Q: What is the target, and where does the binder sit on it?

A: It is a bacterial cysteine methyltransferase. The binder, a nanobody, is modelled against a mostly helical surface with adjoining loops, where hydrophobic and charged side chains lie close together. The structures are computed, and each substitution's effect is inferred from the predicted interface rather than measured.

Q: Here is the target: MSFFKEVYRVVKKIPKGKVLSYGQVAAMLGNPRAARQVGWALNGLQKSEKGMTETPWWRVVNKVGYLSIRGDDPTVKFLQRELLEKEGIKVSEEMVVDMDVYGWRQ

And here is the starting nanobody: QVQLQESGGGLVQAGGSLRLSCAVSGIPVSSLMIYWYRQAPGKQRELVAIIIGDIIRVYADSAKGRFTISRDNTKNTVYLQMDNLKPEDTAVYYCNARKGDDEYWGQGTQVTVSS

Predicted structure:
Amino acid sequence: MSFFKEVYRVVKKIPKGKVLSYGQVAAMLGNPRAARQVGWALNGLQKSEKGMTETPWWRVVNKVGYLSIRGDDPTVKFLQRELLEKEGIKVSEEMVVDMDVYGWRQ
Amino acid sequence: QVQLQESGGGLVQAGGSLRLSCAVSGIPVSSLMIYWYRQAPGKQRELVAIIIGDIIRVYADSAKGRFTISRDNTKNTVYLQMDNLKPEDTAVYYCNARKGDDEYWGQGTQVTVSS
């Protein structure tokens, strides 16, 4: 199974209302230094309707909770905030999620 | 060839309603990620609403509670229902579709809201 497919499998397990960091996803895959590659896999989802809707990419943030999505489109950060807020996750004006409150401890 | 054509713009009094359409040809609309943007004279283009698949419908703060985005797959068309219109909603409205590395724009439709 490709690394990208493994990323999507882990991200699909993140419950509604919870988040992980890119580094936490990488660590769950046995590759704790692959946070950048996790970001690349999630950017790949943004190219199709199915990618955008079938894998909850919006539940992945950086280690301090900042919405640091690497898409080429400046509206993707806005979309991520709106999707998180619909799940009851508070996003600050600085585009930060409280990882102590919303971080998924699995 | 994929083409997008907006329609439904016009002149309307404040408090009124319009429904914009984005008719898609050349590809099933259900396979696209669709964005509505608007641009007023002298201003930068701004996002209004997004529809992706069955579950993603999001709105810019300026549109929340007043605008509704929807899709009719049998007509291959996306709609933007605009209610309680205000003069600041005056702009050219564009639909934008994305799939893979491809991006498509309509020609735009003018919405003018008078007081």
């Amino acid at each position: 199974m490709s690394f990208f497919k493994e990323v999507y499998r882990v991200v699909k397990k993140i419950p509604k209302g919870k988040v992980l960091s890119y580094g936490q996803v990488a660590a769950m895959l046995g590759n704790p230094r692959a946070a950048r590659q996790v970001g690349w896999a999630l950017n790949g989802l943004q190219k199709s309707e199915k990618g955008m809707t079938e894998t909850p990419w919006w539940r992945v943030v950086n280690k301090v909770g900042y919405l640091s999505i690497r898409g080429d489109d400046p509206t993707v950060k806005f979309l991520q905030r709106e999707l998180l807020e619909k799940e009851g996750i508070k996003v600050s004006e600085e585009m930060v999620v409280d990882m102590d409150v919303y971080g998924w401890r699995q | 060839q994929v083409q997008l054509q907006e329609s439904g713009g016009g002149l309307v009094q404040a408090g009124g309603s319009l429904r914009l359409s984005c008719a898609v040809s050349g590809i099933p609309v259900s396979s696209l990620m669709i964005y509505w943007y608007r641009q007023a004279p002298g201003k930068q283009r701004e996002l209004v609403a997004i529809i992706i698949g069955d579950i993603i419908r999001v709105y810019a703060d300026s549109a929340k509670g007043r605008f509704t985005i929807s899709r009719d797959n049998t007509k291959n068309t996306v709609y933007l229902q605009m209610d309680n219109l205000k003069p600041e909603d005056t702009a050219v409205y564009y639909c934008n579709a994305r799939k893979g590395d491809d991006e498509y724009w309509g020609q735009g439709t003018q919405v003018t809201v008078s007081s």

With each chain numbered sequentially, not by an antibody scheme, what touches what?

A: The binder's M33, in CDR1, lies against target residues Q46 to E49 and M52. CDR2 and the framework's L47 cover the target's M52, T53, F78, L79 and L83. Binder residues K64, R98 and D101 form salt bridges with the target's E82, D73 and K47, respectively. Each step alters the incumbent, the best design so far.

Q: What does R57->I do?

A: R57, in CDR2, hydrogen-bonds through its backbone to the target's K86. The variant scores level with the incumbent and is not kept. I57 makes the same bond, which probably explains the tolerance.

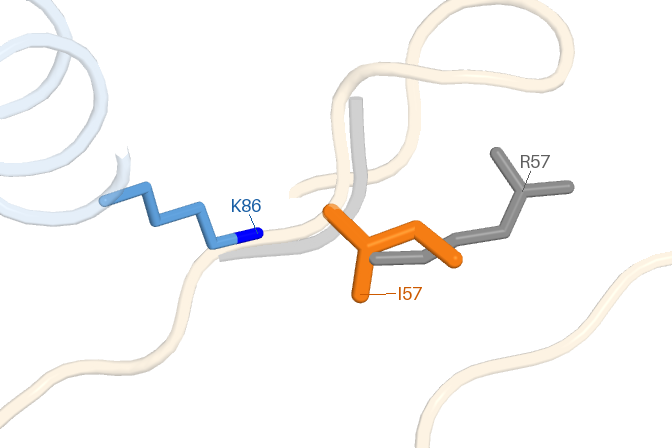
R57->I beside target K86, with the old side chain in gray, the new one in orange and target residues in blue. Only one of the repeated predictions is pictured each time, with dashes for its possible hydrogen bonds; a bond that most other predictions lack is treated as absent in the text.

Q: And K99->H?

A: K99, in CDR3, only grazes the target's K47. Predicted binding is essentially unchanged, so the incumbent stays. Histidine's contact is just as faint.

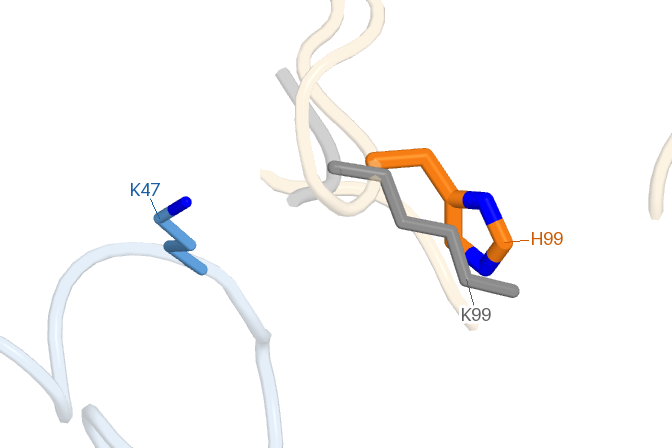
K99->H near target K47.

Q: What about S31->Y + M33->H + R57->D?

A: S31 brushes the target's E49, M33 rests on the stretch around it, and R57 has its backbone bond to target K86. The combination scores far below the incumbent and is dropped. No reliable pose emerges. Losing the methionine's packing may matter, but no substitution can be singled out.

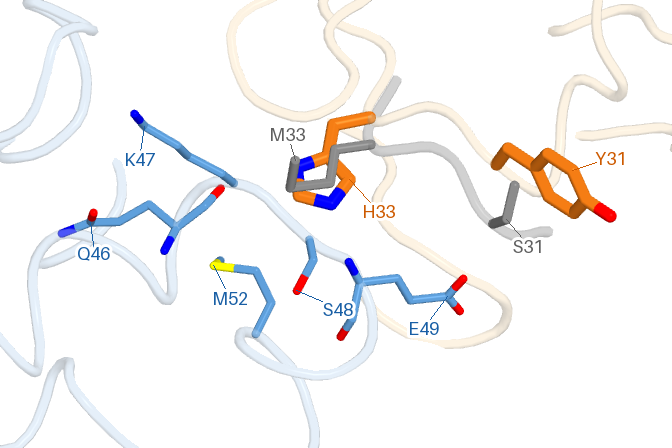
S31->Y + M33->H with target Q46 to E49 and M52.

Q: How does I55->Y fare?

A: I55, in CDR2, leans on the target's T53. Tyrosine is predicted to impair binding and is discarded. It finds no stable contact, although the binder's V58 gains one with target F78. The ring may be too bulky to settle here.

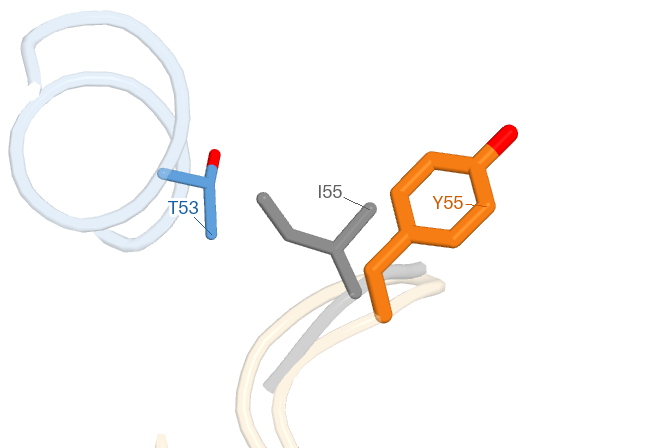
I55->Y beside target T53.

Q: And I55->S + I56->M + R98->Q?

A: Both isoleucines touch the target's T53, I56 also reaches its L83, and R98 pairs with its D73. This step is expected to hurt badly, so the incumbent stands. The binder's placement becomes uncertain, perhaps because packing and a salt bridge are disturbed together.

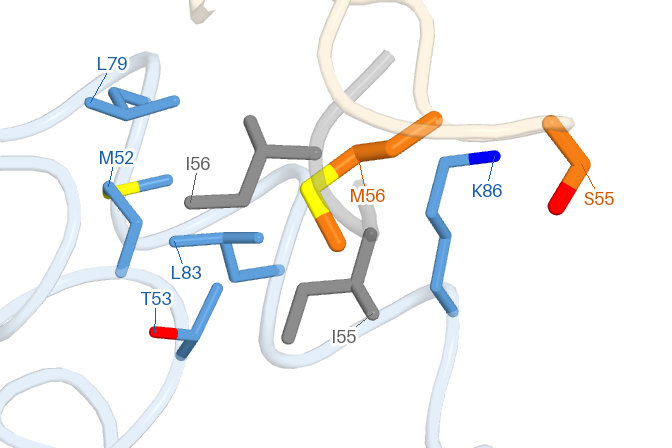
I55->S + I56->M with target M52, T53, L79, L83 and K86.

Q: What happens with Y35->F + G53->S + D101->N?

A: Y35 lightly touches the target's M52 and T75, G53 skims its E49 and T53, and D101 pairs with its K47. The variant scores far below the incumbent and is set aside. Without a dependable pose, the lost hydroxyl, added side chain and removed charge cannot be told apart as causes.

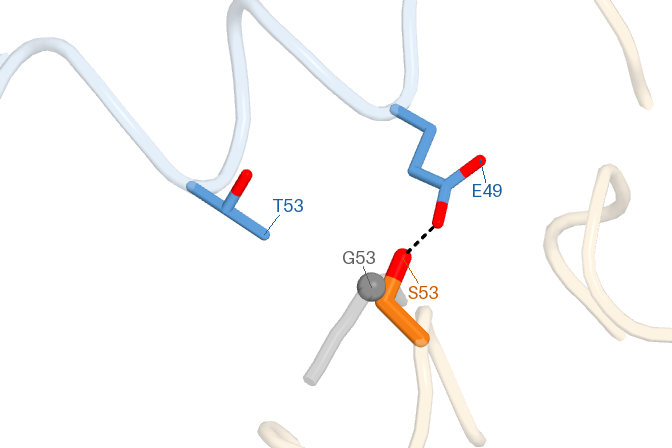
G53->S near target E49 and T53.

Q: What of S30->H?

A: S30, in CDR1, hardly reaches the target's E49. Histidine is expected to neither help nor hurt, and is not adopted. It remains just as peripheral.

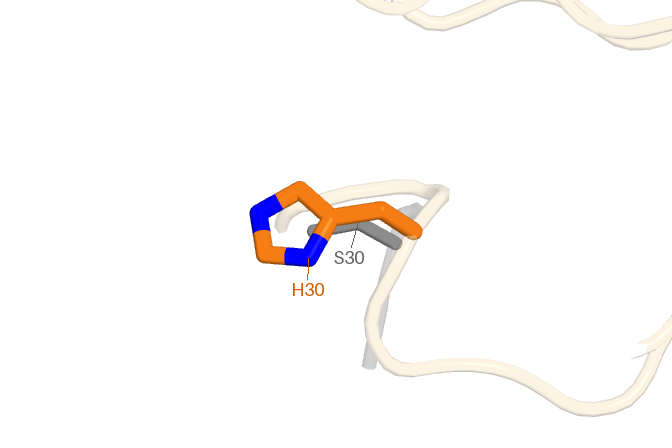
S30->H, with no target residue near enough to draw.

Q: And I55->T?

A: I55 still rests against the target's T53. Threonine is predicted to improve binding, and this design becomes the incumbent. T55 only grazes T53, so the contacts do not explain the gain. Since tyrosine fares worse, a compact, partly polar side chain may suit this edge of the interface.

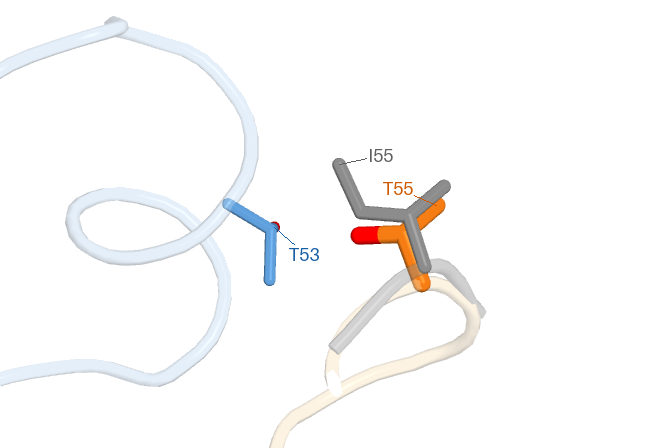
I55->T beside target T53.

Q: With T55 carried forward, what does S31->T do?

A: S31 has only a glancing contact with the target's E49. The variant scores about the same, and serine stays. Threonine's extra methyl group finds nothing new to touch.

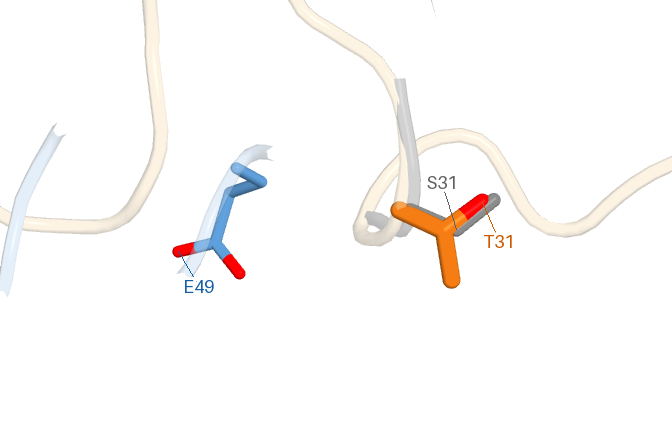
S31->T near target E49.

Q: How about L32->K + M33->T + R98->A?

A: L32 brushes the target's E49, and M33 covers its Q46 to E49 and M52. In this incumbent, R98 only skims target D73 and T75. The set is predicted to impair binding severely and is dropped. No trustworthy pose remains; shortening two side chains may leave a gap, though the added lysine could also contribute.

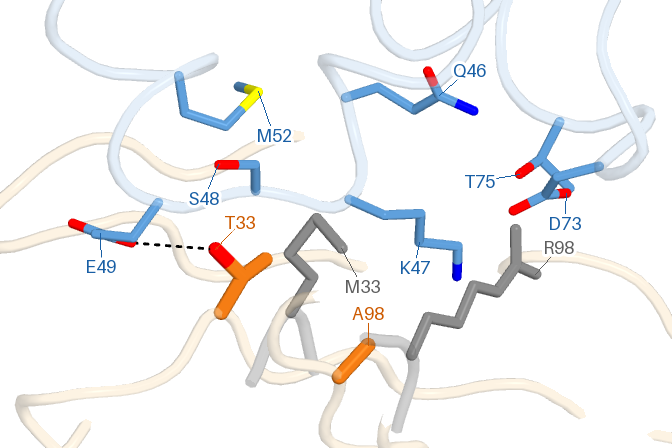
M33->T + R98->A with target Q46 to E49, M52, D73 and T75.

Q: And Y59->R?

A: Y59, in CDR2, makes slight contact with the target's F78 and E82. Arginine scores far below it and is rejected. The binder has no well-defined placement, which such light contacts hardly explain. The tyrosine may support the nanobody's own structure.

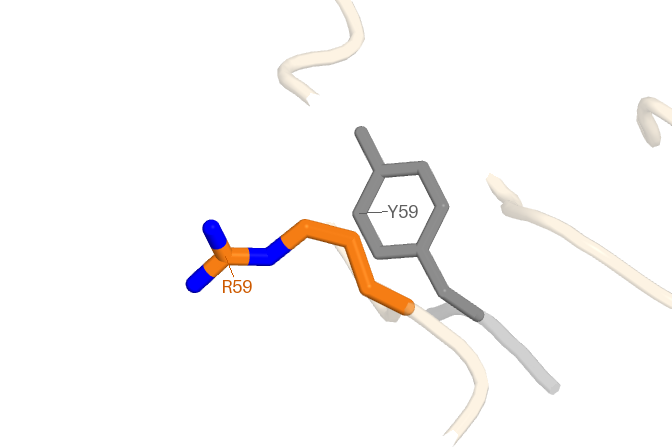
Y59->R, with no target residue within drawing range.

Q: What comes of M33->K + D101->N + D102->N?

A: M33 lies along the target's Q46 to E49 and M52, D101 pairs with its K47, and D102 has no lasting contact. The result scores level with the incumbent, which stays.

The contacts change nonetheless. K33 hydrogen-bonds to the backbone of target Q46, touches E49 and forms a salt bridge with D73, while N101 hydrogen-bonds to target K47. The binder's Y35 gains packing and a hydrogen bond with D73, but its Y37 loses a hydrogen bond to target T75. Gains and losses may cancel.

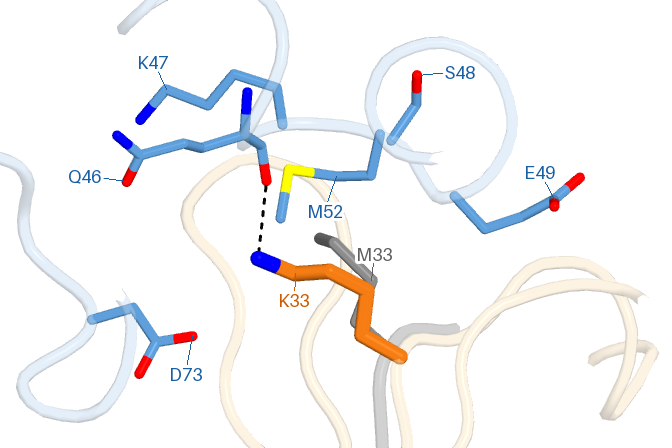
M33->K with target Q46 to E49, M52 and D73.

Q: What does V58->Y do?

A: V58, in CDR2, sits against the target's L79 and E82. Tyrosine is expected to hurt greatly, so valine stays. The ring adds target F78 to those contacts, and the binder's I56 reaches L79. However, binder residues Y35 and Y37 lose their hold on target T75, and L47 loses F78. The larger side chain probably wedges neighboring surfaces apart.

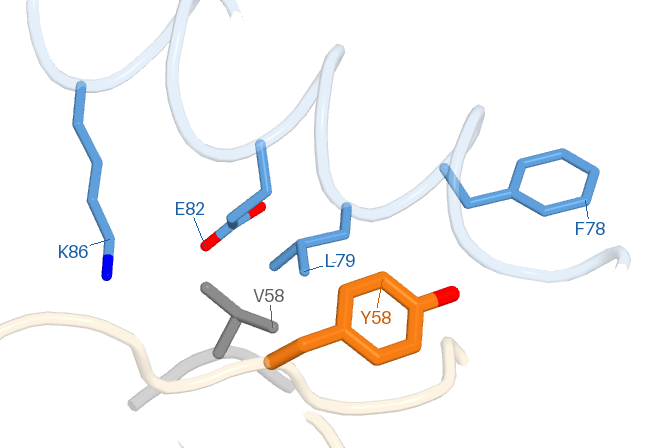
V58->Y with target F78, L79, E82 and K86.

Q: And M33->K + R57->I + D101->N?

A: M33 covers the target's Q46 to E49 and M52, R57's backbone bonds to its K86, and D101 pairs with its K47. This combination scores above the incumbent and replaces it.

K33 bonds to the backbone of target Q46 and pairs with D73, I57 keeps the K86 bond, and N101 hydrogen-bonds to K47. Again the binder's Y35 engages D73 and its Y37 lets go of T75, while its I56 now reaches target M52. Lysine's length and charge plausibly suit the acidic loop. Still, the same lysine and asparagine give no gain alongside D102->N, and R57->I alone is neutral earlier, so the credit belongs to the combination.

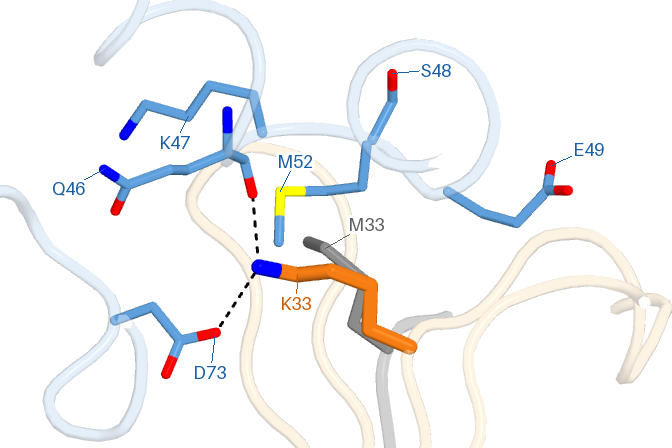
M33->K among target Q46 to E49, M52 and D73.

Q: On that incumbent, what about P28->A?

A: P28, in CDR1, has no consistent contact with the target. Predicted binding hardly moves, and proline is retained. Alanine likewise stays clear of the interface.

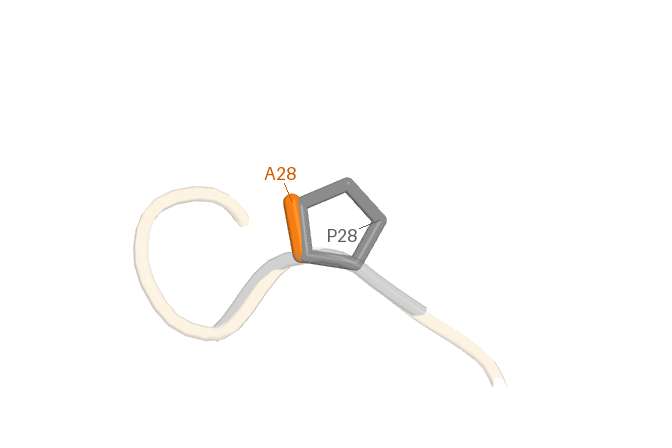
P28->A, with no target residue close enough to show.

Q: And I52->S?

A: I52, in CDR2, nestles against the target's E49 and M52. Serine is predicted to impair binding sharply and is discarded. No credible pose results. A small polar group probably cannot replace isoleucine's hydrophobic contact with the methionine.

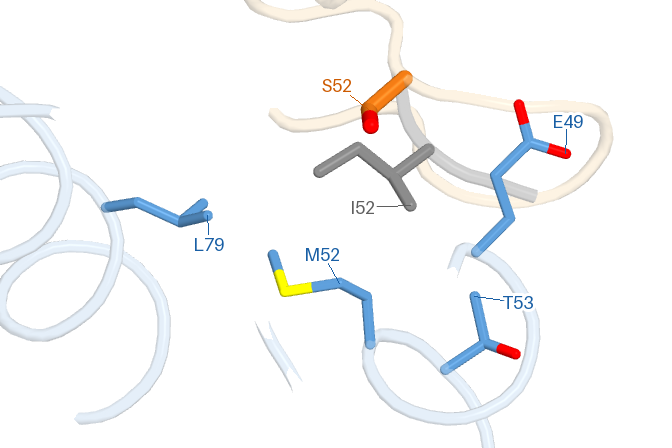
I52->S with target E49, M52, T53 and L79.

Q: What does the reversal N101->D do?

A: N101 hydrogen-bonds to the target's K47. Aspartate scores about equally, so asparagine stays. D101 restores the salt bridge but sits near the target's D72, where repulsion may offset it. This suggests that the earlier gain does not depend on asparagine.

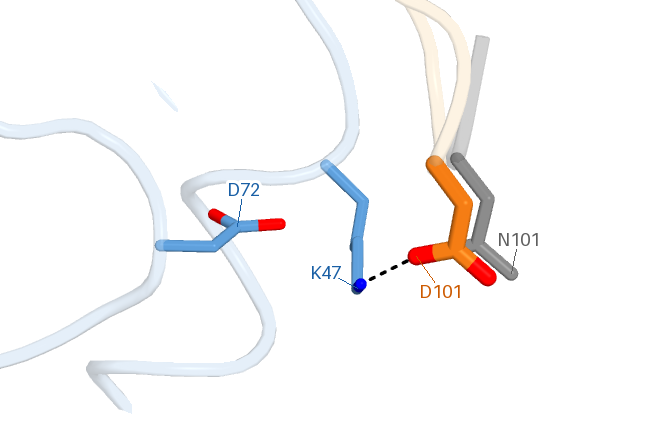
N101->D with target K47 and D72.

Q: How does K33->N + Y59->L + N101->E fare?

A: K33 links the target's Q46 and D73, Y59 grazes its F78 and E82, and N101 bonds to its K47. The step is expected to hurt severely and is not kept. The pose becomes unreliable. Asparagine lacks lysine's reach and charge, but replacing Y59 is also suspect, given the result with arginine there.

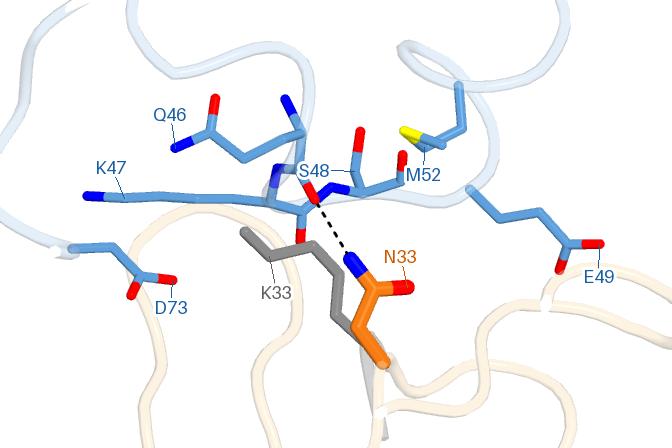
K33->N with target Q46 to E49, M52 and D73.

Q: And I56->L?

A: I56 fits against the target's M52, T53 and L83. Leucine scores far below it, and the incumbent stands. L56 keeps those partners and adds target W58, so the contacts do not account for the drop. Isoleucine's branching next to the backbone may help hold CDR2 in shape.

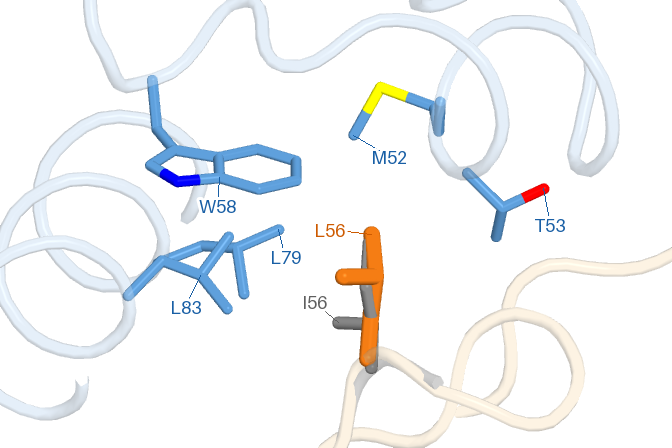
I56->L with target M52, T53, W58, L79 and L83.

Q: Which design is best overall?

A: The one carrying M33->K + I55->T + R57->I + D101->N, which is predicted to bind better than the start and has a confidently modelled interface. Its sequence is: QVQLQESGGGLVQAGGSLRLSCAVSGIPVSSLKIYWYRQAPGKQRELVAIIIGDTIIVYADSAKGRFTISRDNTKNTVYLQMDNLKPEDTAVYYCNARKGNDEYWGQGTQVTVSS

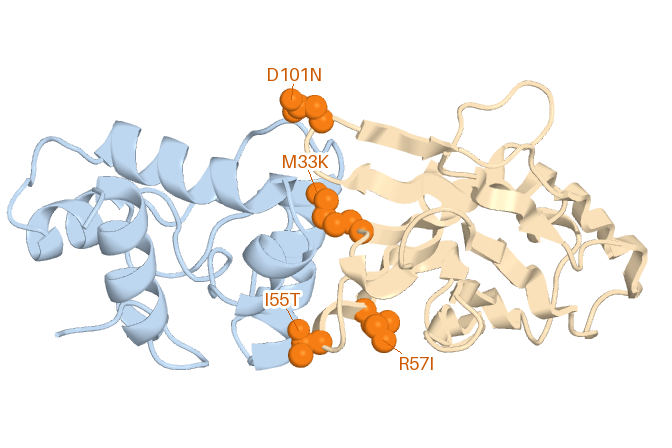
The whole final complex, with the target in pale blue, the binder in pale orange and the side chains that differ from the start as orange spheres.

Q: So what does this target want from a binder?

A: The predictions favor closely fitting aliphatic side chains, the binder's L47, I50, I52, I56 and V58, over the target's M52, F78, L79 and L83. Beside that patch, the best design has a polar network: K33 and Y35 meet target D73, K64 pairs with target E82, and G100's backbone bonds to target K47, which accepts either asparagine or aspartate at binder position 101. Threonine is favored at binder position 55, while 28, 30, 31, 57 and 99 tolerate the single substitutions tried.

The predictions argue against tyrosine at 55 or 58, serine at 52, arginine at 59 and even leucine at 56. In the hydrophobic patch, they favor keeping the shape of the fit over reaching additional target residues.